# Single replacements in an antibody Fv against a Methanospirillum DUF4325 protein

The starting design was an antibody Fv modelled against helices, loops and a short strand of a DUF4325 domain-containing protein from Methanospirillum.

Target sequence: MNIKVITLTGEHCISVDDGQKIFDLVHPLLEKGEDVTLDFTDIHICASPFFNTAIGQLLRDIPIEQLQGHLKFVNLSPYGNQVAKKVISNAKEYYTNPNLQKAIDDTLLGIAESA

Starting Fv: VH: EVQLQQSGPELVQPGASVKISCKTSGYDKIFFEIHWVKQSHGKSLEWIGGISDLLDETSYKQSFKDKATLTVDKSSSTAYMELNSLTSEDSAVYYCATIRPDYWGQGTLVTVSA VL: DILLTQSPAILSVSPGERVSFSCRASQSDSKLLHWFQQRINGSPRLLIEYVSKLVSGIPSRFSGSGSGTDFTLTINSVESEDIADYYCQQLNDLRWTFGSGTKLEIK

Predicted starting complex, target first:
């Protein structure tokens, strides 16, 4: 399935809310083992909150090998590729380490409650 | 559309080294990870190791830790495996493959003979 | 290290018969198990991914099942082109393990 990201997010991929729109569409497809292509044509700005929510969150229950086999990014800027790569590698470490996951979850929950 | 093209056959002397290339095209740069597999004539498949650019990690089967060295040239999307101190037991076909693995190279025959 | 044990080493069947290939893992913590076909002088060909998902372009006579430590590849009606070696594979944390293989022969 080919998904034009701009149709869901507009020209900027920066917010948690936009990330969740992508996640909600992509997660059930990848869980079934379907191929998904995210097309970033005309996207001008990408930031880690968007990628953490859209893609990093997938690693909670989808192994990285399954993502690599079935998830493709096209027309993403060099900077966007760097941000996505960093987010994915951090998320893999986070979800494969239960002690690290708990420590980070406790910290993030505290930040969200204070914000 | 993903293709893995390996370097050609090698005929080498015992004690030498060989470096096999695996040039990728159409493969995702974010999830770049290549694995190497040995198959001696008439034998089963044996995993050698894998190199992940995403994770900045290299992993080897214990028996290959001192035999094989995996590297990647990111600019050319090419993975390499160097085999050192070759003996007749290293004569085999060597494959590179993607992570699933859904794509395999054509294999590289290495023959070690006196 | 995970050990994958395939049995039997050789299966000999007639065309049209149903055949099953067994793969047993030494540990139940495997997340990813795949099945491959390798014809003589060919590169391995992925048949089944994630235990039971048929790969696009693979004939529907192939199926996979299993859980825990016991996994099965099945060919419902064997054809002469299915003469090959069959391998199970497990992926775990940037590491791969292959089973010893089962050779399928057609009488």
């Amino acid at each position: 399935m080919n998904i034009k990201v701009i149709t869901l997010t507009g020209e900027h991929c920066i917010s948690v809310d936009d990330g969740q729109k992508i996640f909600d569409l992509v997660h059930p497809l990848l869980e079934k083992g379907e191929d998904v292509t995210l097309d970033f044509t005309d996207i001008h700005i990408c930031a880690s909150p968007f990628f953490n929510t859209a893609i990093g969150q997938l690693l909670r229950d989808i192994p990285i090998e399954q993502l690599q086999g079935h998830l493709k990014f096209v027309n993403l800027s060099p900077y966007g590729n760097q941000v996505a790569k960093k987010v994915i590698s951090n998320a893999k470490e986070y979800y494969t380490n239960p002690n690290l996951q708990k420590a980070i979850d406790d910290t993030l929950l505290g930040i969200a409650e204070s914000a | 559309e993903v293709q893995l093209q390996q370097s050609g056959p090698e005929l080498v002397q015992p004690g030498a080294s060989v470096k096999i290339s695996c040039k990728t095209s159409g493969y995702d740069k974010i999830f770049f990870e290549i694995h190497w597999v040995k198959q001696s004539h008439g034998k089963s498949l044996e995993w050698i190791g894998g190199i992940s650019d995403l994770l900045d990690e290299t992993s080897y089967k214990q028996s290959f830790k001192d035999k094989a060295t995996l590297t990647v040239d990111k600019s050319s999307s090419t993975a390499y495996m160097e085999l050192n101190s070759l003996t007749s037991e290293d004569s085999a076909v060597y494959y590179c493959a993607t992570i699933r693995p859904d794509y395999w190279g054509q294999g590289t025959l290495v023959t070690v003979s006196a | 290290d995970i050990l994958l044990t395939q049995s039997p080493a050789i299966l000999s069947v007639s065309p049209g018969e149903r055949v099953s290939f067994s793969c047993r893992a030494s540990q139940s913590d495997s997340k990813l198990l795949h099945w491959f076909q390798q014809r003589i002088n060919g590169s391995p060909r992925l048949l089944i991914e994630y235990v039971s998902k048929l790969v696009s372009g693979i004939p529907s006579r192939f199926s996979g099942s299993g859980s825990g430590t016991d996994f099965t590849l099945t060919i419902n009606s064997v054809e002469s082109e299915d003469i090959a070696d069959y391998y199970c594979q497990q992926l775990n944390d940037l590491r791969w393990t292959f089973g010893s293989g089962t050779k399928l022969e057609i009488k």

Every structure and outcome here is a computed prediction, with no binding measurement to back it. Residues are numbered sequentially along each chain, without an antibody numbering scheme.

VH supplied most of the hydrophobic contact. In CDR-H1, I30 lay against target F73, N81 and K85, and F31 against target L67, Q68, F73 and I88. In CDR-H2, L54 and L55 rested on target helices, while D53 formed a salt bridge with target K85. CDR-H3 residues I99 and R100 covered target E65, Q68 and G69. Alongside, VL reached target G33, E65, Q66 and H70.

Each round made one replacement in the incumbent, meaning the best design up to that point.

## Round 1: VH R100Q

VH R100Q was about level with the incumbent by the score and was not kept. The arginine had touched target G69 and hydrogen-bonded to its backbone. Glutamine can also donate hydrogen bonds, but its pose was too uncertain to show whether it did so.

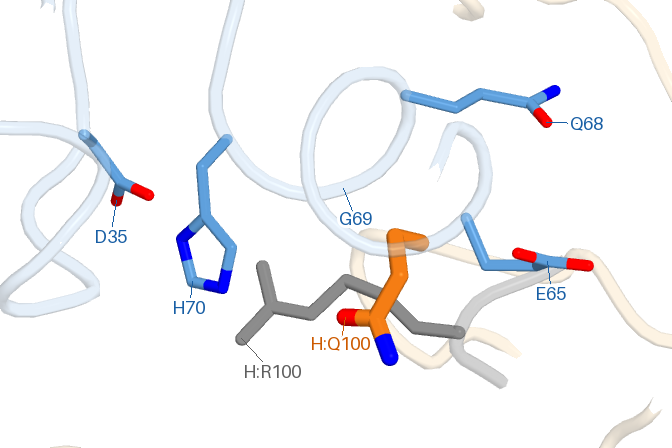
VH R100Q laid onto the earlier pose, with the old side chain gray, the new one orange, and target D35, E65, Q68, G69 and H70 blue. In every panel, a dashed line is a polar contact in that particular model; a bond that most other predictions lack is treated as absent in the text.

## Round 2: VH R100E

VH R100E was inferior by the score. A charged glutamate cannot donate a hydrogen bond to the target G69 backbone, and target D35 and E65 could repel it. Without a reliable pose, both explanations remained inferences.

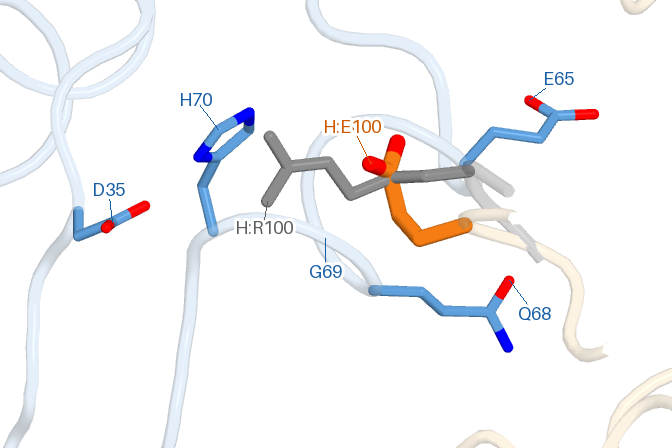
VH R100E beside target D35, E65, Q68, G69 and H70.

## Round 3: VL K53R

The score did not separate VL K53R from the incumbent, so lysine stayed. Either basic side chain at this CDR-L2 position rested against target G33. Elsewhere, VL Y50 traded its contacts with target H70 for a hydrogen bond to the target Q66 backbone, and VL L32 left target E65, with no evident net benefit.

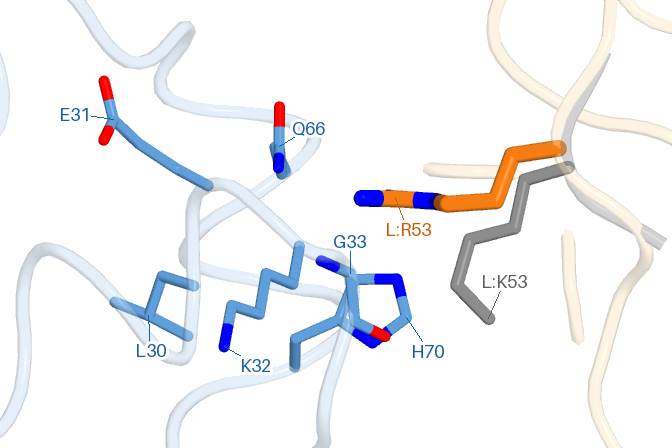
VL K53R with target E31, K32, G33, Q66 and H70.

## Round 4: VH D28Y

By the score, VH D28Y was inferior. This CDR-H1 aspartate had only grazed the target strand at L71, K72 and F73. A bulky ring may have been hard to accommodate there, but the variant could not be placed reliably and the cause stayed unclear.

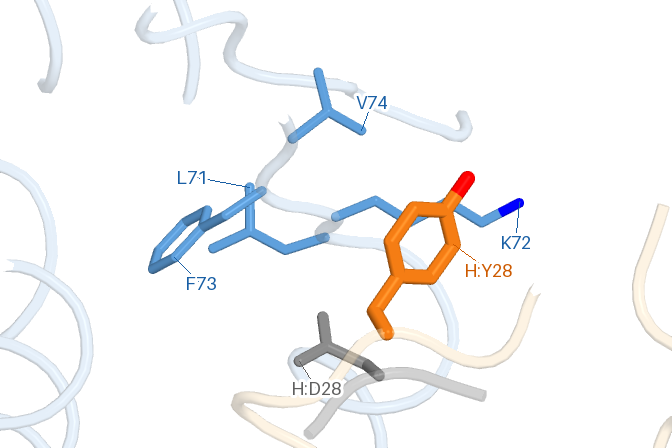
VH D28Y near target L71, K72, F73 and V74.

## Round 5: VH L54Q

VH L54Q gave a design inferior by the score. The CDR-H2 leucine had nestled against target I64, K85 and I88. A polar amide probably suited the isoleucines and the lysine's hydrocarbon stem less well, although no dependable pose confirmed this.

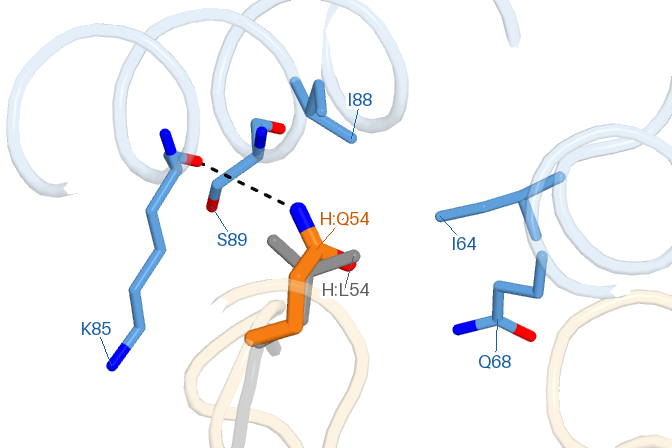
VH L54Q with target I64, Q68, K85, I88 and S89.

## Round 6: VH L54K

VH L54K was also inferior by the score, and leucine remained. The pose was again uncertain. Lysine would bring a charge to the same largely nonpolar patch, close to positive target K85, so both replacements suggested a preference for a hydrophobic residue.

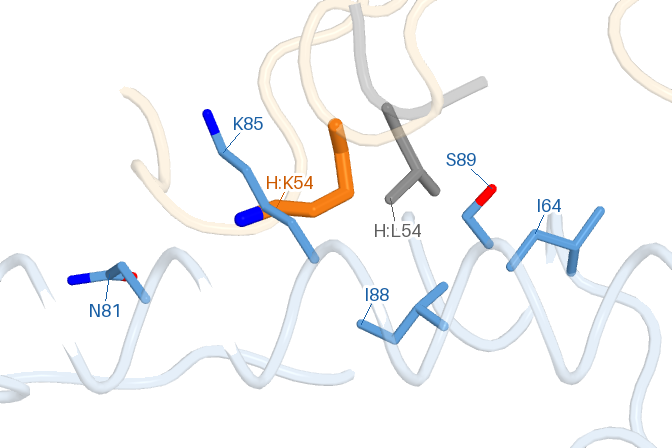
VH L54K with target I64, N81, K85, I88 and S89.

## Round 7: VH R100W

The score rated VH R100W inferior to the incumbent. A rigid indole may be unable to reach the target G69 backbone as flexible arginine had, but there was no trustworthy pose to check.

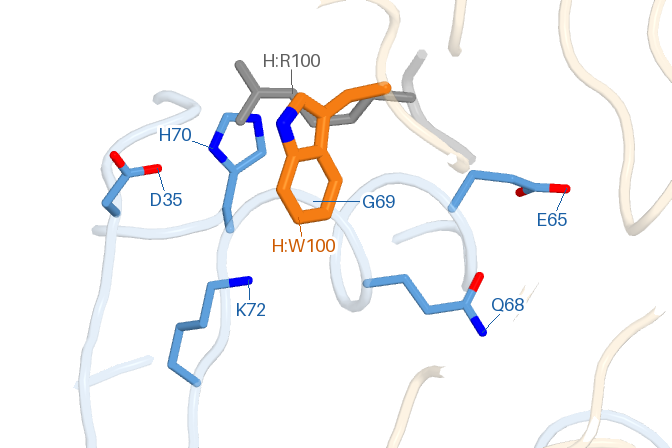
VH R100W near target D35, E65, Q68, G69, H70 and K72.

## Round 8: VH F31W

VH F31W was far superior by the score and became the incumbent. Tryptophan retained the phenylalanine's contacts with target L67, Q68, F73 and I88, extended to target I64 and L71, and hydrogen-bonded to the L71 backbone. VH L54 meanwhile lost touch with target I64.

The larger ring probably filled this hydrophobic site between helices and strand more completely. Its indole NH also offered a hydrogen-bond donor that phenylalanine lacks.

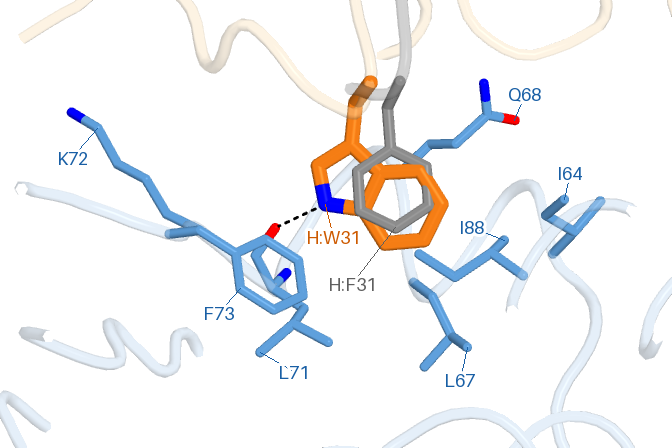
VH F31W among target I64, L67, Q68, L71, F73 and I88.

## Round 9: VL Y50L

Added to the VH F31W design, VL Y50L proved superior by the score and was carried forward. The CDR-L2 tyrosine had leaned on target Q66 and H70, whereas leucine touched only Q66. A smaller side chain may have fitted more easily, but the contacts alone did not explain the gain.

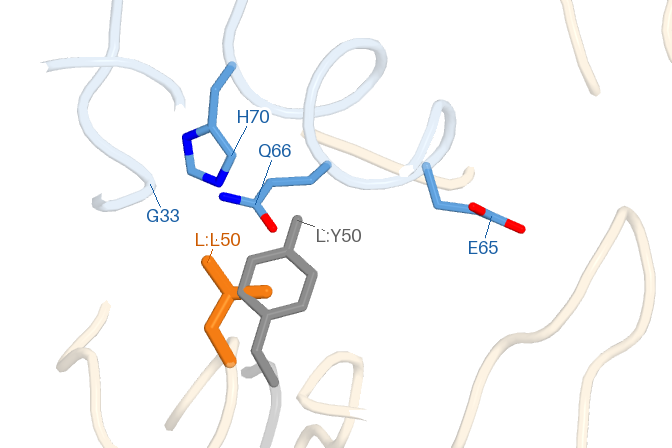
VL Y50L beside target G33, E65, Q66 and H70.

## Round 10: VH I99G

VH I99G was superior by the score, joining VH F31W + VL Y50L in the incumbent. Isoleucine had pressed against target E65 and Q68, while glycine merely brushed Q68. Removing a branched side chain from this polar surface may have given neighboring residues room to settle, or allowed CDR-H3 a more suitable backbone shape.

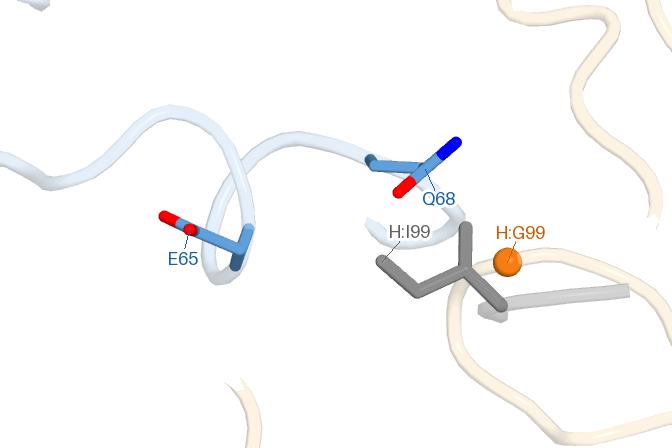
VH I99G with target E65 and Q68.

## Round 11: VL L32T

VL L32T came out far inferior by the score. The CDR-L1 leucine had lain against target E65, but threonine made no lasting target contact. VL D93 now sat near the like-charged target E65, and VH R100 lost a salt bridge to target D35 and a contact with target H70, both present in the incumbent. Leucine therefore seemed to help seat the wider interface.

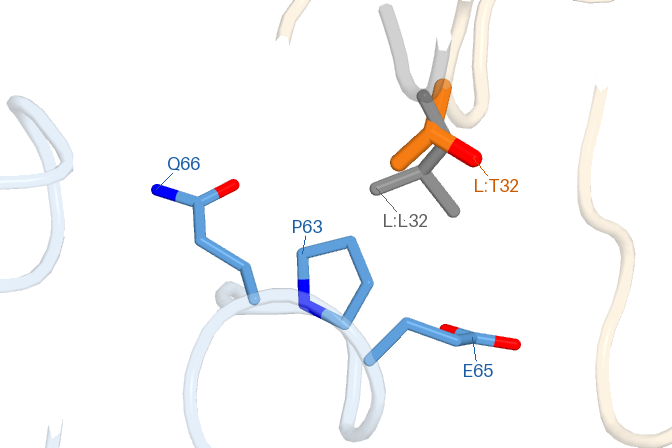
VL L32T near target P63, E65 and Q66.

## Round 12: VH R100H

With VH R100H, the design was inferior by the score. Arginine had combined its salt bridge to target D35 with a hydrogen bond to the target G69 backbone and contact with G69 and H70. Histidine touched target Q68 and G69 without either polar interaction, probably because it is shorter and mostly neutral. VH E33 also lost its close fit against target Q68.

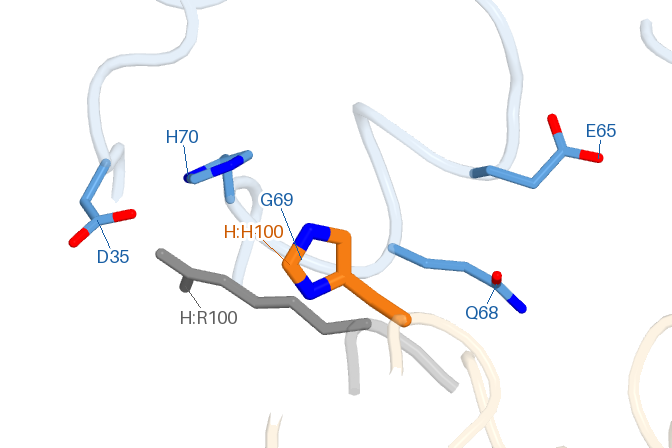
VH R100H with target D35, E65, Q68, G69 and H70.

## Round 13: VH E33H

VH E33H left the score essentially unchanged and was not adopted. The CDR-H1 glutamate had both nestled against target Q68 and hydrogen-bonded to it; histidine kept only the bond. VH L55 and VL L94 gained contact with target I64, and the VL L94 backbone hydrogen-bonded to target E65, yet these additions brought no clear advantage.

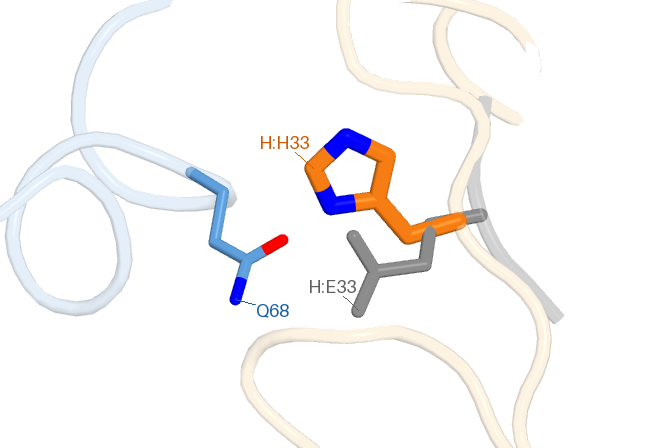
VH E33H beside target Q68.

## Round 14: VH R100N

VH R100N ranked as inferior by the score. Asparagine still touched target G69 but lacked the backbone hydrogen bond, the salt bridge to target D35 and the contact with target H70. VH E33 again fitted less closely against target Q68. As with histidine, lost reach and charge were plausible causes.

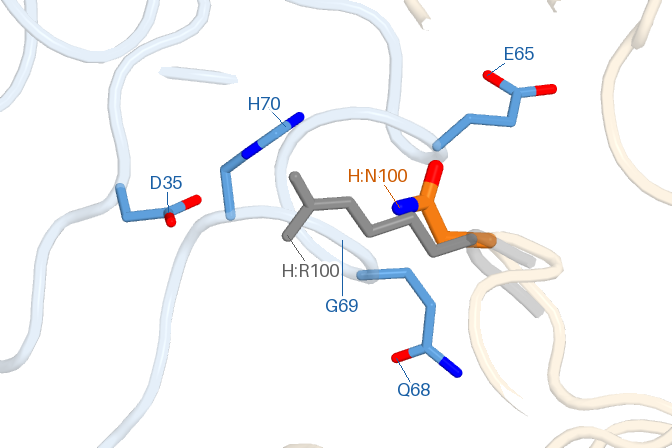
VH R100N near target D35, E65, Q68, G69 and H70.

## Round 15: VH E33V

VH E33V roughly tied with the incumbent by the score, so glutamate stayed. Valine touched target Q68 without a hydrogen bond, and VH W31 lost contact with target F73. Together with the histidine result, this suggested that neither the charge nor the hydrogen bond of VH E33 was essential.

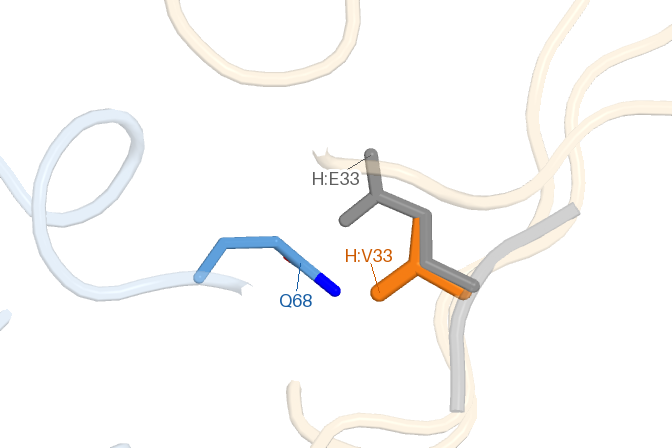
VH E33V beside target Q68.

## Round 16: VH I30K

By the score, VH I30K was far inferior. Isoleucine had contacted target F73, N81 and K85, of which lysine kept only N81. Neighboring VH W31 left target I64, L67 and Q68 and met target K85.

New hydrogen bonds, from VH K29 to the target Q68 backbone and from the VH D53 backbone to target K85, did not compensate. A positive charge near target F73 and K85 probably disturbed the seating of CDR-H1, including its tryptophan.

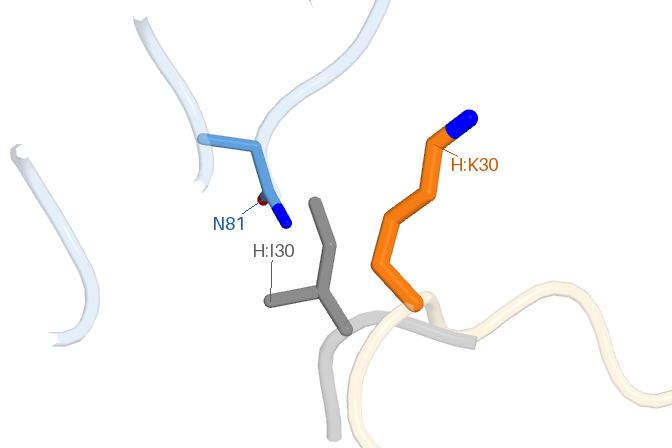
VH I30K near target N81, with the old binder laid onto the new pose.

## Round 17: VH G99T

VH G99T was inferior to the incumbent by the score. Threonine restored the contacts with target E65 and Q68 that isoleucine had once made. However, the hydrogen bonds from the VH W31 backbone to target Q68 and from VH R100 to the target G69 backbone disappeared. VH E33 also eased away from target Q68, and VL D93 approached the like-charged target E65. A branched side chain here apparently cost its neighbors more than it contributed.

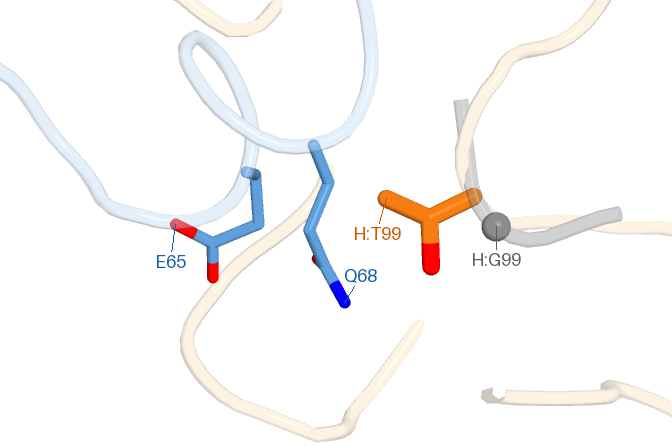
VH G99T with target E65 and Q68.

## Round 18: VH I30W

VH I30W turned out inferior by the score. Like isoleucine, tryptophan touched target F73 and K85, and it also reached target A84 and I88 and hydrogen-bonded to target N81. But VH W31 lost target L71 and F73, and VH D53 lost its salt bridge with target K85. The added bulk seemed to compete with interactions already in place.

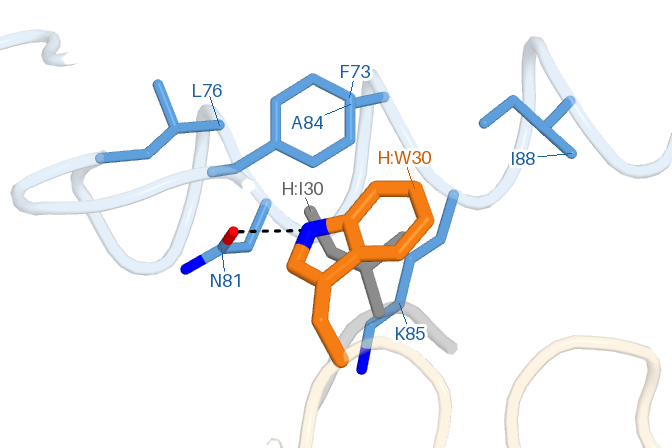
VH I30W among target F73, L76, N81, A84, K85 and I88.

## The final design: VH F31W + VH I99G + VL Y50L

The best design carried VH F31W + VH I99G + VL Y50L. It was far superior to the start by the score, and its interface was predicted with confidence.

Final Fv: VH: EVQLQQSGPELVQPGASVKISCKTSGYDKIWFEIHWVKQSHGKSLEWIGGISDLLDETSYKQSFKDKATLTVDKSSSTAYMELNSLTSEDSAVYYCATGRPDYWGQGTLVTVSA VL: DILLTQSPAILSVSPGERVSFSCRASQSDSKLLHWFQQRINGSPRLLIELVSKLVSGIPSRFSGSGSGTDFTLTINSVESEDIADYYCQQLNDLRWTFGSGTKLEIK

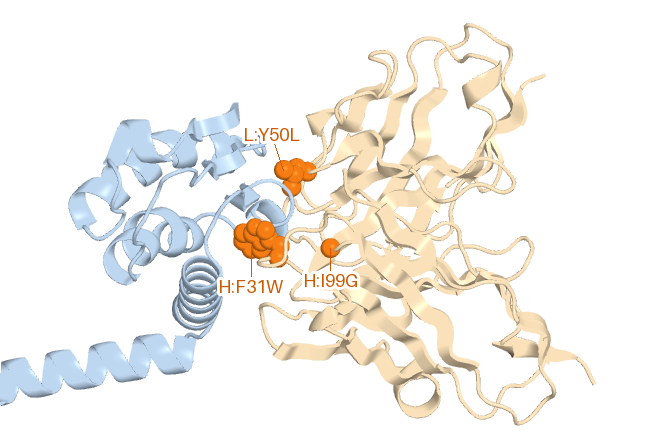
The whole final complex, with the target pale blue, the binder pale orange, and VH F31W + VH I99G + VL Y50L as orange spheres.

## What this target wants from a binder

The predictions favored a hydrophobic center built around tryptophan at VH 31, which reached target I64, L67, F73 and I88 and hydrogen-bonded to the target L71 backbone. Beside it, they favored medium-sized aliphatic residues: isoleucine at VH 30 and leucine at VH 54. Leucine was also preferred at VL 32, against target E65, and at VL 50, against target Q66.

In CDR-H3, the favored pair was glycine at VH 99 and arginine at VH 100, the latter reaching target D35 and the target G69 backbone. Only glutamine matched arginine, on the starting design and with an uncertain pose. Salt bridges from VH D53 to target K85 and from VL D93 to target K92 also appeared in the final model, though neither was tested directly. VH 33 tolerated histidine or valine, and VL 53 tolerated arginine.

The predictions disfavored lysine or tryptophan at VH 30, glutamine or lysine at VH 54, tyrosine at VH 28, threonine at VL 32, branched residues at VH 99, and acidic, aromatic or short residues at VH 100. Extra contacts at VH 30 or VH 99 did not pay when they came at the expense of VH W31 and nearby polar interactions.